# Reshaping an antibody interface on a bacterial DUF3343 protein

A cysteine, set in a loop between a serine and a glycine, was the most distinctive residue of this site. The target was a bacterial DUF3343 domain-containing protein, possibly just one domain of it, and the binder was an antibody Fv. All structures and effects on binding here were computed, with nothing measured in a lab.

Target sequence: MRYGVIAFDSTHAAIHAEKRLKARCKVSMMPTPRQITASCGISIRFFPDDLGVVREELAALGSSRLYAIYGIADDGSIHPV

Starting design: VH: QVQLVQSGAEVKKPGSSVKVSCKASGGTINLDTYSWVRQAPGQGLEWMGWILSYFRMTNYAQKFQGRVIITADESSNTAYMELNSLKSEDTAVYYCAKEQNNEDSLFAAGFYEYKMIWGQGTMVTVSS VL: DIVLTQTPLSLPVSLGDQASISCRSSQSLLNPFGNYDLHWYLQKPGQSPKLLIYKGSYRASGVPDRFSGSGSGTDFTLKISRVEAEDLGVYFCSQIKYAFRWTFGAGTKLELK

In silico complex, binder last:
Amino acid sequence: MRYGVIAFDSTHAAIHAEKRLKARCKVSMMPTPRQITASCGISIRFFPDDLGVVREELAALGSSRLYAIYGIADDGSIHPV
Amino acid sequence: QVQLVQSGAEVKKPGSSVKVSCKASGGTINLDTYSWVRQAPGQGLEWMGWILSYFRMTNYAQKFQGRVIITADESSNTAYMELNSLKSEDTAVYYCAKEQNNEDSLFAAGFYEYKMIWGQGTMVTVSS
Amino acid sequence: DIVLTQTPLSLPVSLGDQASISCRSSQSLLNPFGNYDLHWYLQKPGQSPKLLIYKGSYRASGVPDRFSGSGSGTDFTLKISRVEAEDLGVYFCSQIKYAFRWTFGAGTKLELK
Repeated sequence: MRYGVIAFDSTHAAIHAEKRLKARCKVSMMPTPRQITASCGISIRFFPDDLGVVREELAALGSSRLYAIYGIADDGSIHPV
Repeated sequence: QVQLVQSGAEVKKPGSSVKVSCKASGGTINLDTYSWVRQAPGQGLEWMGWILSYFRMTNYAQKFQGRVIITADESSNTAYMELNSLKSEDTAVYYCAKEQNNEDSLFAAGFYEYKMIWGQGTMVTVSS
Repeated sequence: DIVLTQTPLSLPVSLGDQASISCRSSQSLLNPFGNYDLHWYLQKPGQSPKLLIYKGSYRASGVPDRFSGSGSGTDFTLKISRVEAEDLGVYFCSQIKYAFRWTFGAGTKLELK
């Protein structure tokens, strides 16, 4: 995994996730990759080493149906993680 | 509960600009998207663009790219849409619409109530 | 862009009839979260659109249970079990894809015969 991407079901979910995550790790906003069909066009990029923190904070937000976590491989392919 | 109130009707000449305001009030106003949609007389709905004020990001329909500017003032809970270089075919009712999803829906079991609140519309007439 | 095709464009009815309106999307509207990003609006003459059904099948607050939405993937249906006078107007399907575009069907006018 070269980097991680979090996609969201809503802008509301993205805003709350960003607020929580920026307090604990380095994240950046990016356009949702075109291969991912999501209701929110804003995604969060994170470093692979922070996956544990990301999972912890997203679980605290609510149901896993509000977000999906992907890994981007070196060849650019996108995989759920 | 949350209501969107738009500025009043305007009559404009071709080549001029219009700026329509959309003020959100009542209830708890979240930082979700404001969208602008227009409807020419007897026609369907046409999306113009949106702003996500929390991230200060905009997205414009290609038809309006370069002519439309959408802004928001978070301190006054007001969004604005400015349309430049007006033509007679820009005669329409201009609506703002706001996603106002309930914060509590983030904690429901994988479900949230989707809300889209519309302003009353602003008639803009472009005539020579 | 996602194209939404509504049929019929005009639907003459008598009060008490069942009505059925179709919306077909050029792409699947199933998102990775298990939801359909398809919504239904009613616009009465001189009024703003009003949300009826969201995410394919959920009724918005205050919408009577005679309205129902169904469908999956690319094919969606709005049904009215018994049409009342207050139901007359133009029905739009719409979709909002995150960074791309909010798009609308052309509308279906529900009108008296």

Numbering runs sequentially along each chain, without an antibody scheme. H: marks the binder's heavy chain and L: its light chain, while unprefixed residues belong to the target. Each variant was built on the running best, initially the starting design, and compared with it.

Variant 1. H:p.Asp32Asn changed a residue that grazed Thr11 and His12, while L:p.Phe33Lys replaced a ring nestled against Ala7 to Asp9, Ala38 and Arg65 to Ala68. The variant ranked worse and was dropped. It could not be placed confidently on the target. Swapping a well-surrounded ring for a positive charge near Arg65 was a plausible cause.

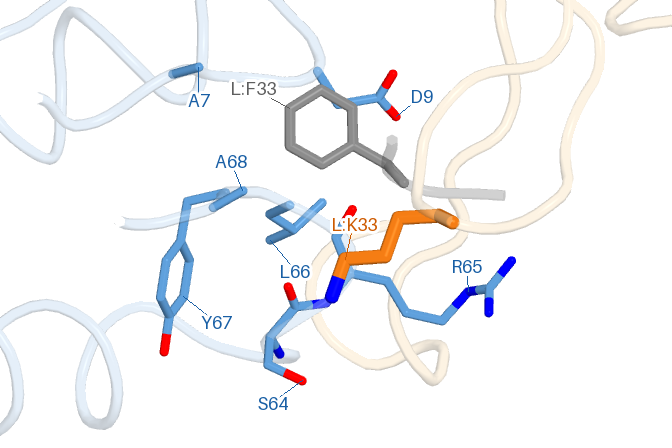
L:p.Phe33Lys laid onto the earlier design's pose near Asp9, Arg65 and Tyr67, with the old side chain gray, the new one orange and target residues blue. Throughout, dashed lines are the polar contacts of just the one model drawn; some don't hold up in repeat predictions, and the text doesn't count them.

Variant 2. H:p.Tyr112Phe removed the hydroxyl from a residue that lay against Asp9 and Ser10 and hydrogen-bonded to the Asp9 backbone. L:p.Pro32Ile replaced a proline resting on Thr37. The modelled interaction got stronger, making this the running best. H:Phe112 only brushed Ser10 and Leu66, but L:Ile32 contacted Thr37, Ala38 and Tyr70 and formed a backbone-to-backbone hydrogen bond with Thr37. Unlike proline, isoleucine has a backbone NH to donate, which may have helped.

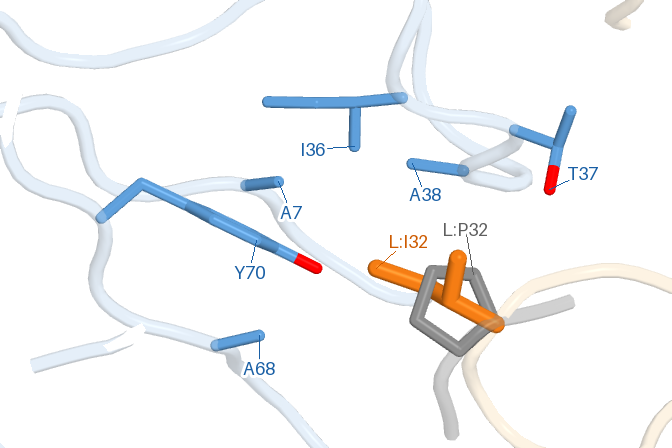
L:p.Pro32Ile beside Thr37, Ala38 and Tyr70.

Variant 3. H:p.Leu31Glu and H:p.Leu52Tyr replaced two leucines in light contact with Ile15, the second also skimming Thr11 and Ile42. The ranking hardly moved, and the running best stayed. H:Glu31 grazed His12 and Ile15, and H:Tyr52 leaned on Ile42. Small gains and losses nearby may have cancelled.

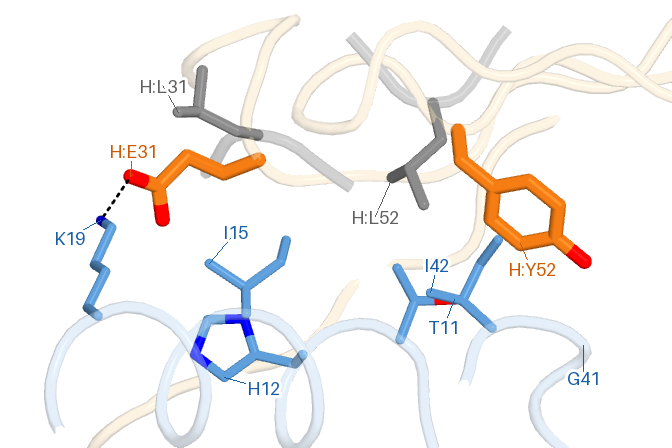
H:p.Leu52Tyr and H:p.Leu31Glu near Thr11, Ile15 and Ile42.

Variant 4. H:p.Tyr54Trp enlarged a ring that lay along Ile15, Glu18 and Lys19 and hydrogen-bonded to Glu18. H:p.Phe55Ser removed the ring covering Ile15, Glu18, Met29 and Ile42. The modelled interaction became far weaker, so neither change was kept. No reliable pose emerged. Serine probably left that largely hydrophobic patch uncovered, though tryptophan may have shared the blame.

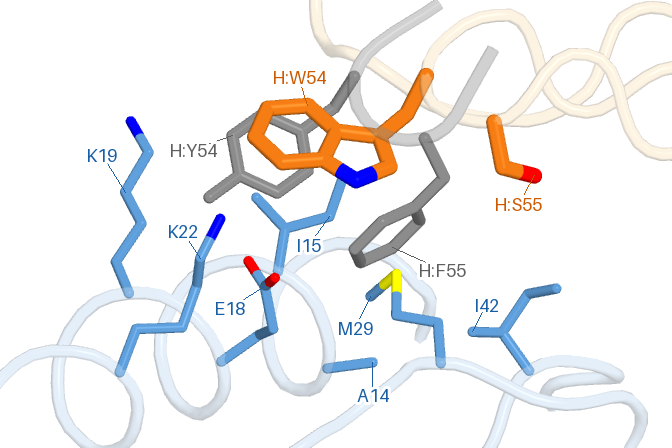
H:p.Tyr54Trp and H:p.Phe55Ser by Ile15, Glu18, Met29 and Ile42.

Variant 5. H:p.Phe112Tyr restored tyrosine where phenylalanine brushed Ser10 and Leu66, and L:p.Phe100Tyr added a hydroxyl to a ring touching Pro31, Gly41 and Ile42. The pair ranked about level and was not adopted. H:Tyr112 sat against Ser10, and L:Tyr100 against Cys40 and Gly41. Neither hydroxyl found a hydrogen bond on the target, perhaps explaining the indifference.

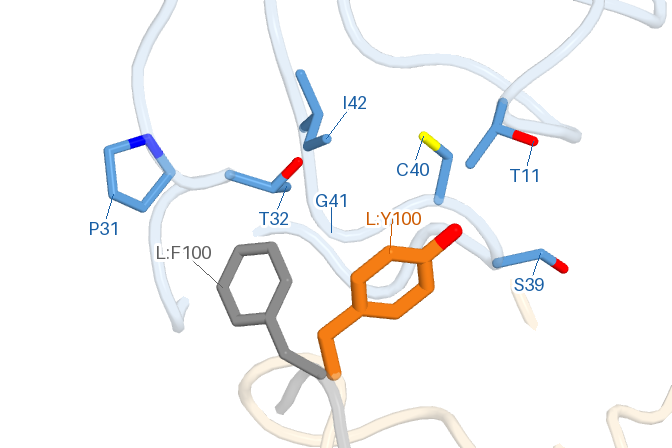
L:p.Phe100Tyr near Pro31, Cys40 and Gly41.

Variant 6. L:p.Asp37Met and L:p.Lys97Leu removed two charges that touched Ser39, the aspartate through a hydrogen bond. This variant ranked better and became the running best. L:Met37 just reached Ser39, L:Leu97 settled against Thr37, and L:Ile32 gained another hydrogen bond to Thr37. This uncharged stretch of loop may have preferred neighbours that cost less to strip of water.

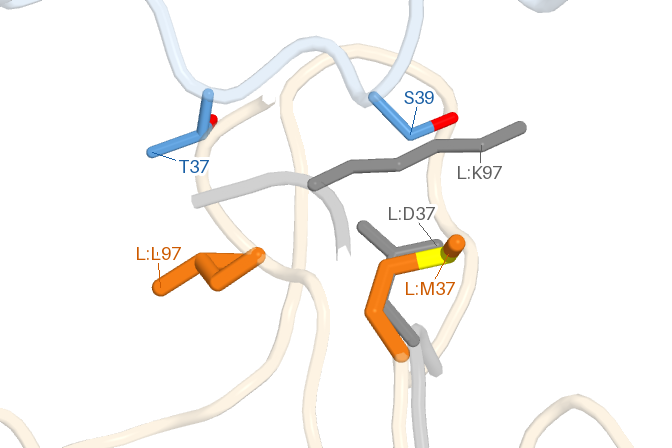
L:p.Lys97Leu and L:p.Asp37Met by Thr37 and Ser39, with the old binder laid onto the new pose.

Variant 7. L:p.Asn31His altered a residue resting on Thr37. L:p.Ala99Val enlarged one that touched Ser39 and Cys40 and shared a backbone hydrogen bond with Ala38. The result ranked far worse and was discarded. L:His31 hydrogen-bonded to both the side chain and backbone of Ser39, but L:Val99 kept only the Cys40 contact. Branched valine may have crowded the loop and broken the backbone pairing.

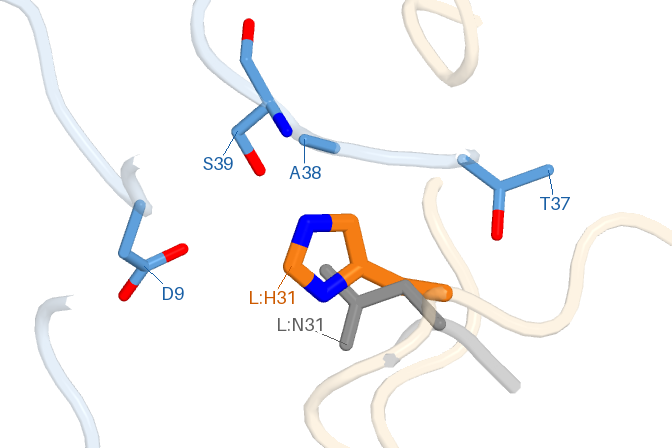
L:p.Asn31His beside Thr37, Ala38 and Ser39.

Variant 8. L:p.Leu30Ser shrank a residue that skimmed Thr37, and L:p.Ile32Leu rebranched one that hydrogen-bonded to Thr37 and contacted it and Tyr70. A much weaker modelled interaction left the running best in place. Yet L:Ser30 still skimmed Thr37, and L:Leu32 retained every contact and added Ala38. Some heavy-chain packing on His12 disappeared, but the contacts did not readily explain so large a drop.

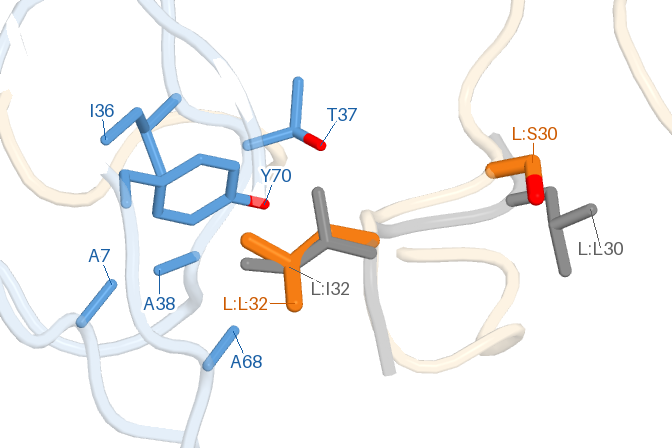
L:p.Ile32Leu and L:p.Leu30Ser near Thr37, Ala38 and Tyr70.

Variant 9. H:p.Leu52Val shortened a side chain lying on Thr11 and Ile42. L:p.Ala99Ser added a hydroxyl to the residue that touched Ser39 and Cys40 and paired with the Ala38 backbone. The modelled interaction strengthened, and both changes entered the running best. H:Val52 held both contacts, while L:Ser99 lost only Cys40. L:Leu97 gained its own backbone bond to Ala38 and L:Ile96 reached Ser39, suggesting a snugger fit around the loop.

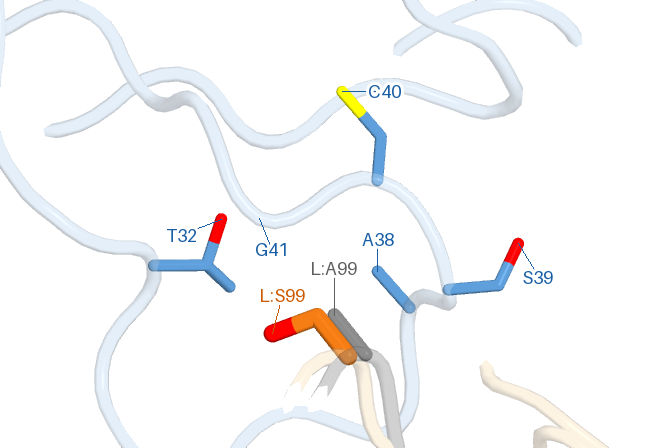
L:p.Ala99Ser next to Ala38, Ser39 and Cys40.

Variant 10. H:p.Asn101Glu replaced a residue that lay against His12 and made a backbone hydrogen bond to it. H:p.Lys115Arg altered one with no persistent target contact. Together they ranked worse and were set aside. H:Glu101 still touched His12, and H:Arg115 stayed clear of the target. The His12 hydrogen bond was gone, a possible reason for the decline.

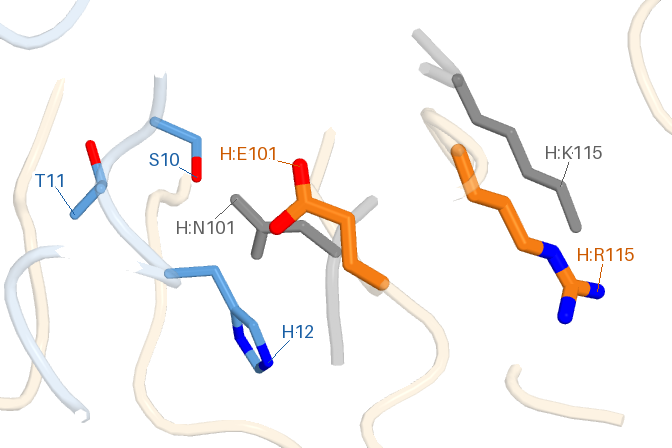
H:p.Asn101Glu and H:p.Lys115Arg, with Ser10, Thr11 and His12.

Variant 11. H:p.Phe55Tyr added a hydroxyl to the ring covering Ala14, Ile15, Glu18, Met29 and Ile42, and H:p.Met57Leu replaced a side chain spanning Pro31 and Ile42. The modelled interaction weakened, and the running best stood. H:Tyr55 hydrogen-bonded to Glu18, but H:Tyr54 lost its own bond there, and H:Leu57 merely grazed Met29 and Ile42. One hydrogen bond had apparently been traded for another while packing thinned.

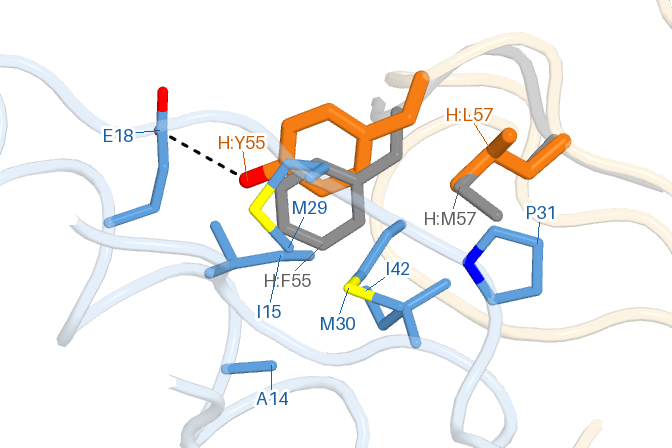
H:p.Phe55Tyr and H:p.Met57Leu by Glu18, Met29, Pro31 and Ile42.

Variant 12. H:p.Asn101Glu, at the hydrogen-bond partner of His12, was paired with L:p.Asn35Arg, at a residue just reaching Asp9. This combination ranked worse and was not kept. H:Glu101 left His12 to hydrogen-bond with Ser10. L:Arg35 formed a salt bridge with Asp9, but L:Lys55 lost its own, and the arginine lay near Arg65. The new charge probably brought repulsion without any net gain in pairing.

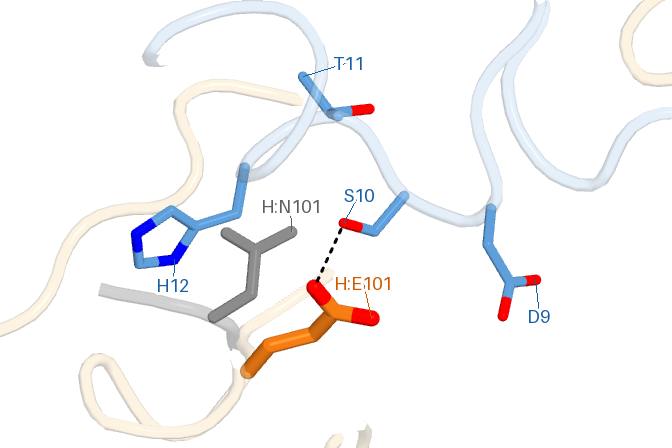
H:p.Asn101Glu near Asp9, Ser10 and His12.

Variant 13. H:p.Leu31Glu replaced a leucine resting on Ile15, and H:p.Tyr54Trp enlarged the ring that touched Ile15 and Lys19 and hydrogen-bonded to Glu18. The ranking fell sharply, and both were dropped. H:Glu31 only grazed Ile15, whereas H:Trp54 kept the tyrosine's contacts. The glutamate had appeared in level-ranking variant 3, so suspicion leaned toward the bulkier ring, although the partner change and background differed.

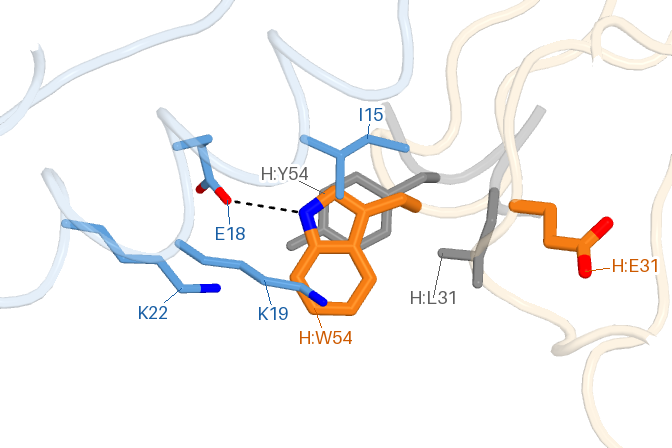
H:p.Tyr54Trp and H:p.Leu31Glu by Ile15, Glu18 and Lys19.

Variant 14. H:p.Ser105Asp altered a residue without lasting target contact, alongside L:p.Asn35Arg at the fringe of Asp9. The modelled interaction came out weaker, leaving the running best unchanged. H:Asp105 stayed off the target. L:Arg35 again took over the Asp9 salt bridge from L:Lys55 and sat near Arg65, supporting the idea that this corner had no use for another positive charge.

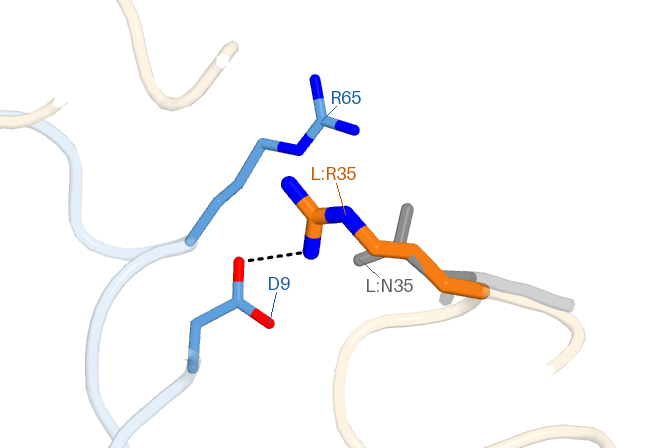
L:p.Asn35Arg with Asp9 and Arg65.

Variant 15. H:p.Ala109Glu and L:p.Tyr36Asn changed two residues that had no regular contact with the target. The variant ranked worse and was abandoned. Neither replacement gained a steady contact, but the L:Lys55 salt bridge to Asp9 vanished. Any effect was presumably indirect, perhaps through the shape of the binder's loops.

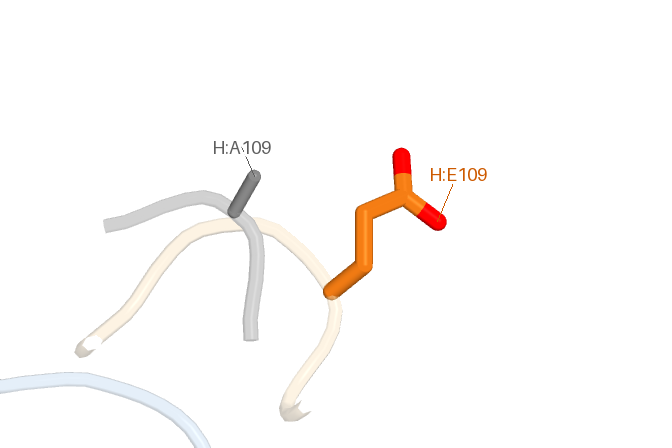
H:p.Ala109Glu, with the old binder laid onto the new pose and no target residue close enough to draw.

Variant 16. H:p.Met57Leu, at the contact with Pro31 and Ile42, was combined with H:p.Asn101Glu, at the backbone bond to His12. The modelled interaction was far weaker, and the running best held. H:Leu57 kept only Ile42, and H:Glu101 touched Ser10 and His12 without the hydrogen bond. H:Phe107 also came away from His16 and Leu61, so the heavy chain seemed to have loosened in several places.

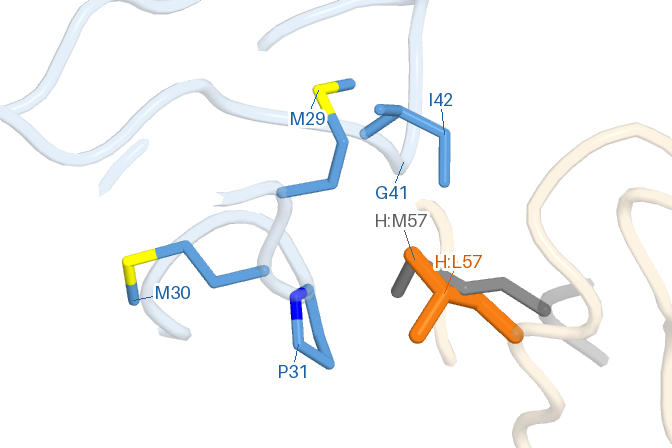
H:p.Met57Leu near Met29, Pro31 and Ile42.

Variant 17. H:p.Phe112Gln and L:p.Tyr98Ile removed two rings, the first lying on Ser10 and the second on Ile36 and Thr37. The pair ranked worse and was not carried forward. H:Gln112 only brushed Leu66, and L:Ile98 had no steady hold on the target. The replacements probably could not cover the surface that the rings had.

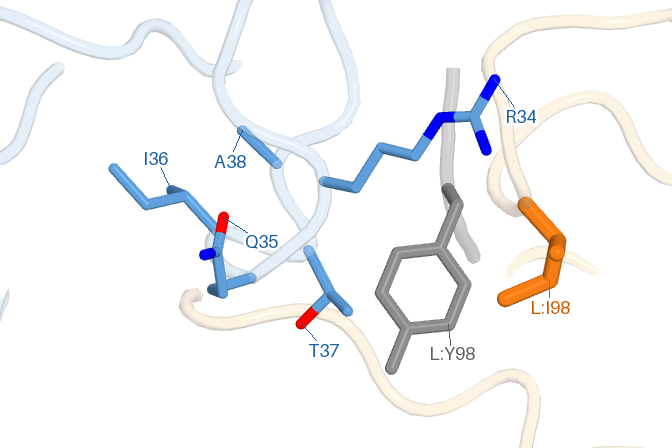
L:p.Tyr98Ile near Ile36 and Thr37.

The overall best was variant 9, which ranked far better than the start and had a confidently predicted interface. It carried H:p.Leu52Val, H:p.Tyr112Phe, L:p.Pro32Ile, L:p.Asp37Met, L:p.Lys97Leu and L:p.Ala99Ser. These arrived in pairs, so none could take sole credit.

Final design: VH: QVQLVQSGAEVKKPGSSVKVSCKASGGTINLDTYSWVRQAPGQGLEWMGWIVSYFRMTNYAQKFQGRVIITADESSNTAYMELNSLKSEDTAVYYCAKEQNNEDSLFAAGFFEYKMIWGQGTMVTVSS VL: DIVLTQTPLSLPVSLGDQASISCRSSQSLLNIFGNYMLHWYLQKPGQSPKLLIYKGSYRASGVPDRFSGSGSGTDFTLKISRVEAEDLGVYFCSQILYSFRWTFGAGTKLELK

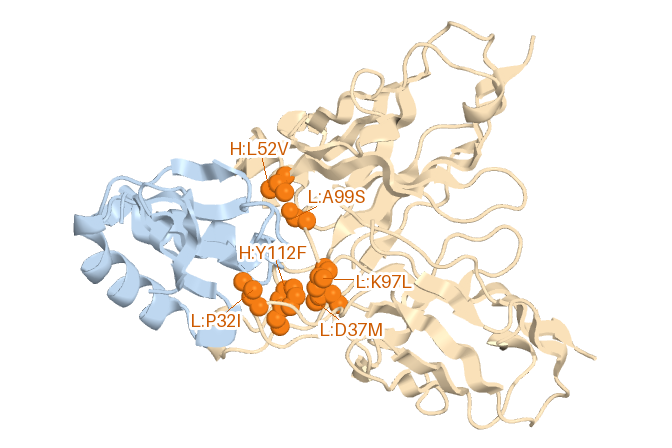
The whole final complex, with the target pale blue, the binder pale orange and side chains that differ from the start as orange spheres.

On the target loop from Ile36 to Cys40, the predictions favored backbone hydrogen bonds supported by uncharged side chains. That meant isoleucine at L:32, leucine at L:97, a ring at L:98, a small residue at L:99 and methionine at L:37. Beside the loop, they favored L:Phe33 against Phe8, Asp9, Ala38 and Tyr67, with L:Lys55 as the single charged partner for Asp9.

Across Ile15, Met29, Pro31 and Ile42, they favored hydrophobic cover from H:Phe55, flexible H:Met57 and compact H:Val52, edged by H:Tyr54 bonding to Glu18. The best design also kept neutral H:Asn101 at His12, H:Phe107 against Leu61 and Leu66, and a ring at H:112 beside Ser10.

The changes to avoid, each judged only as part of a pair, were removing well-packed rings, adding positive charge near Arg65, and placing tryptophan at H:54, leucine at H:57 or glutamate at H:101. Even mild substitutions from L:30 to L:32, or branching at L:99, could accompany steep predicted losses. A new hydrogen bond or salt bridge was not favored when it merely displaced an existing one.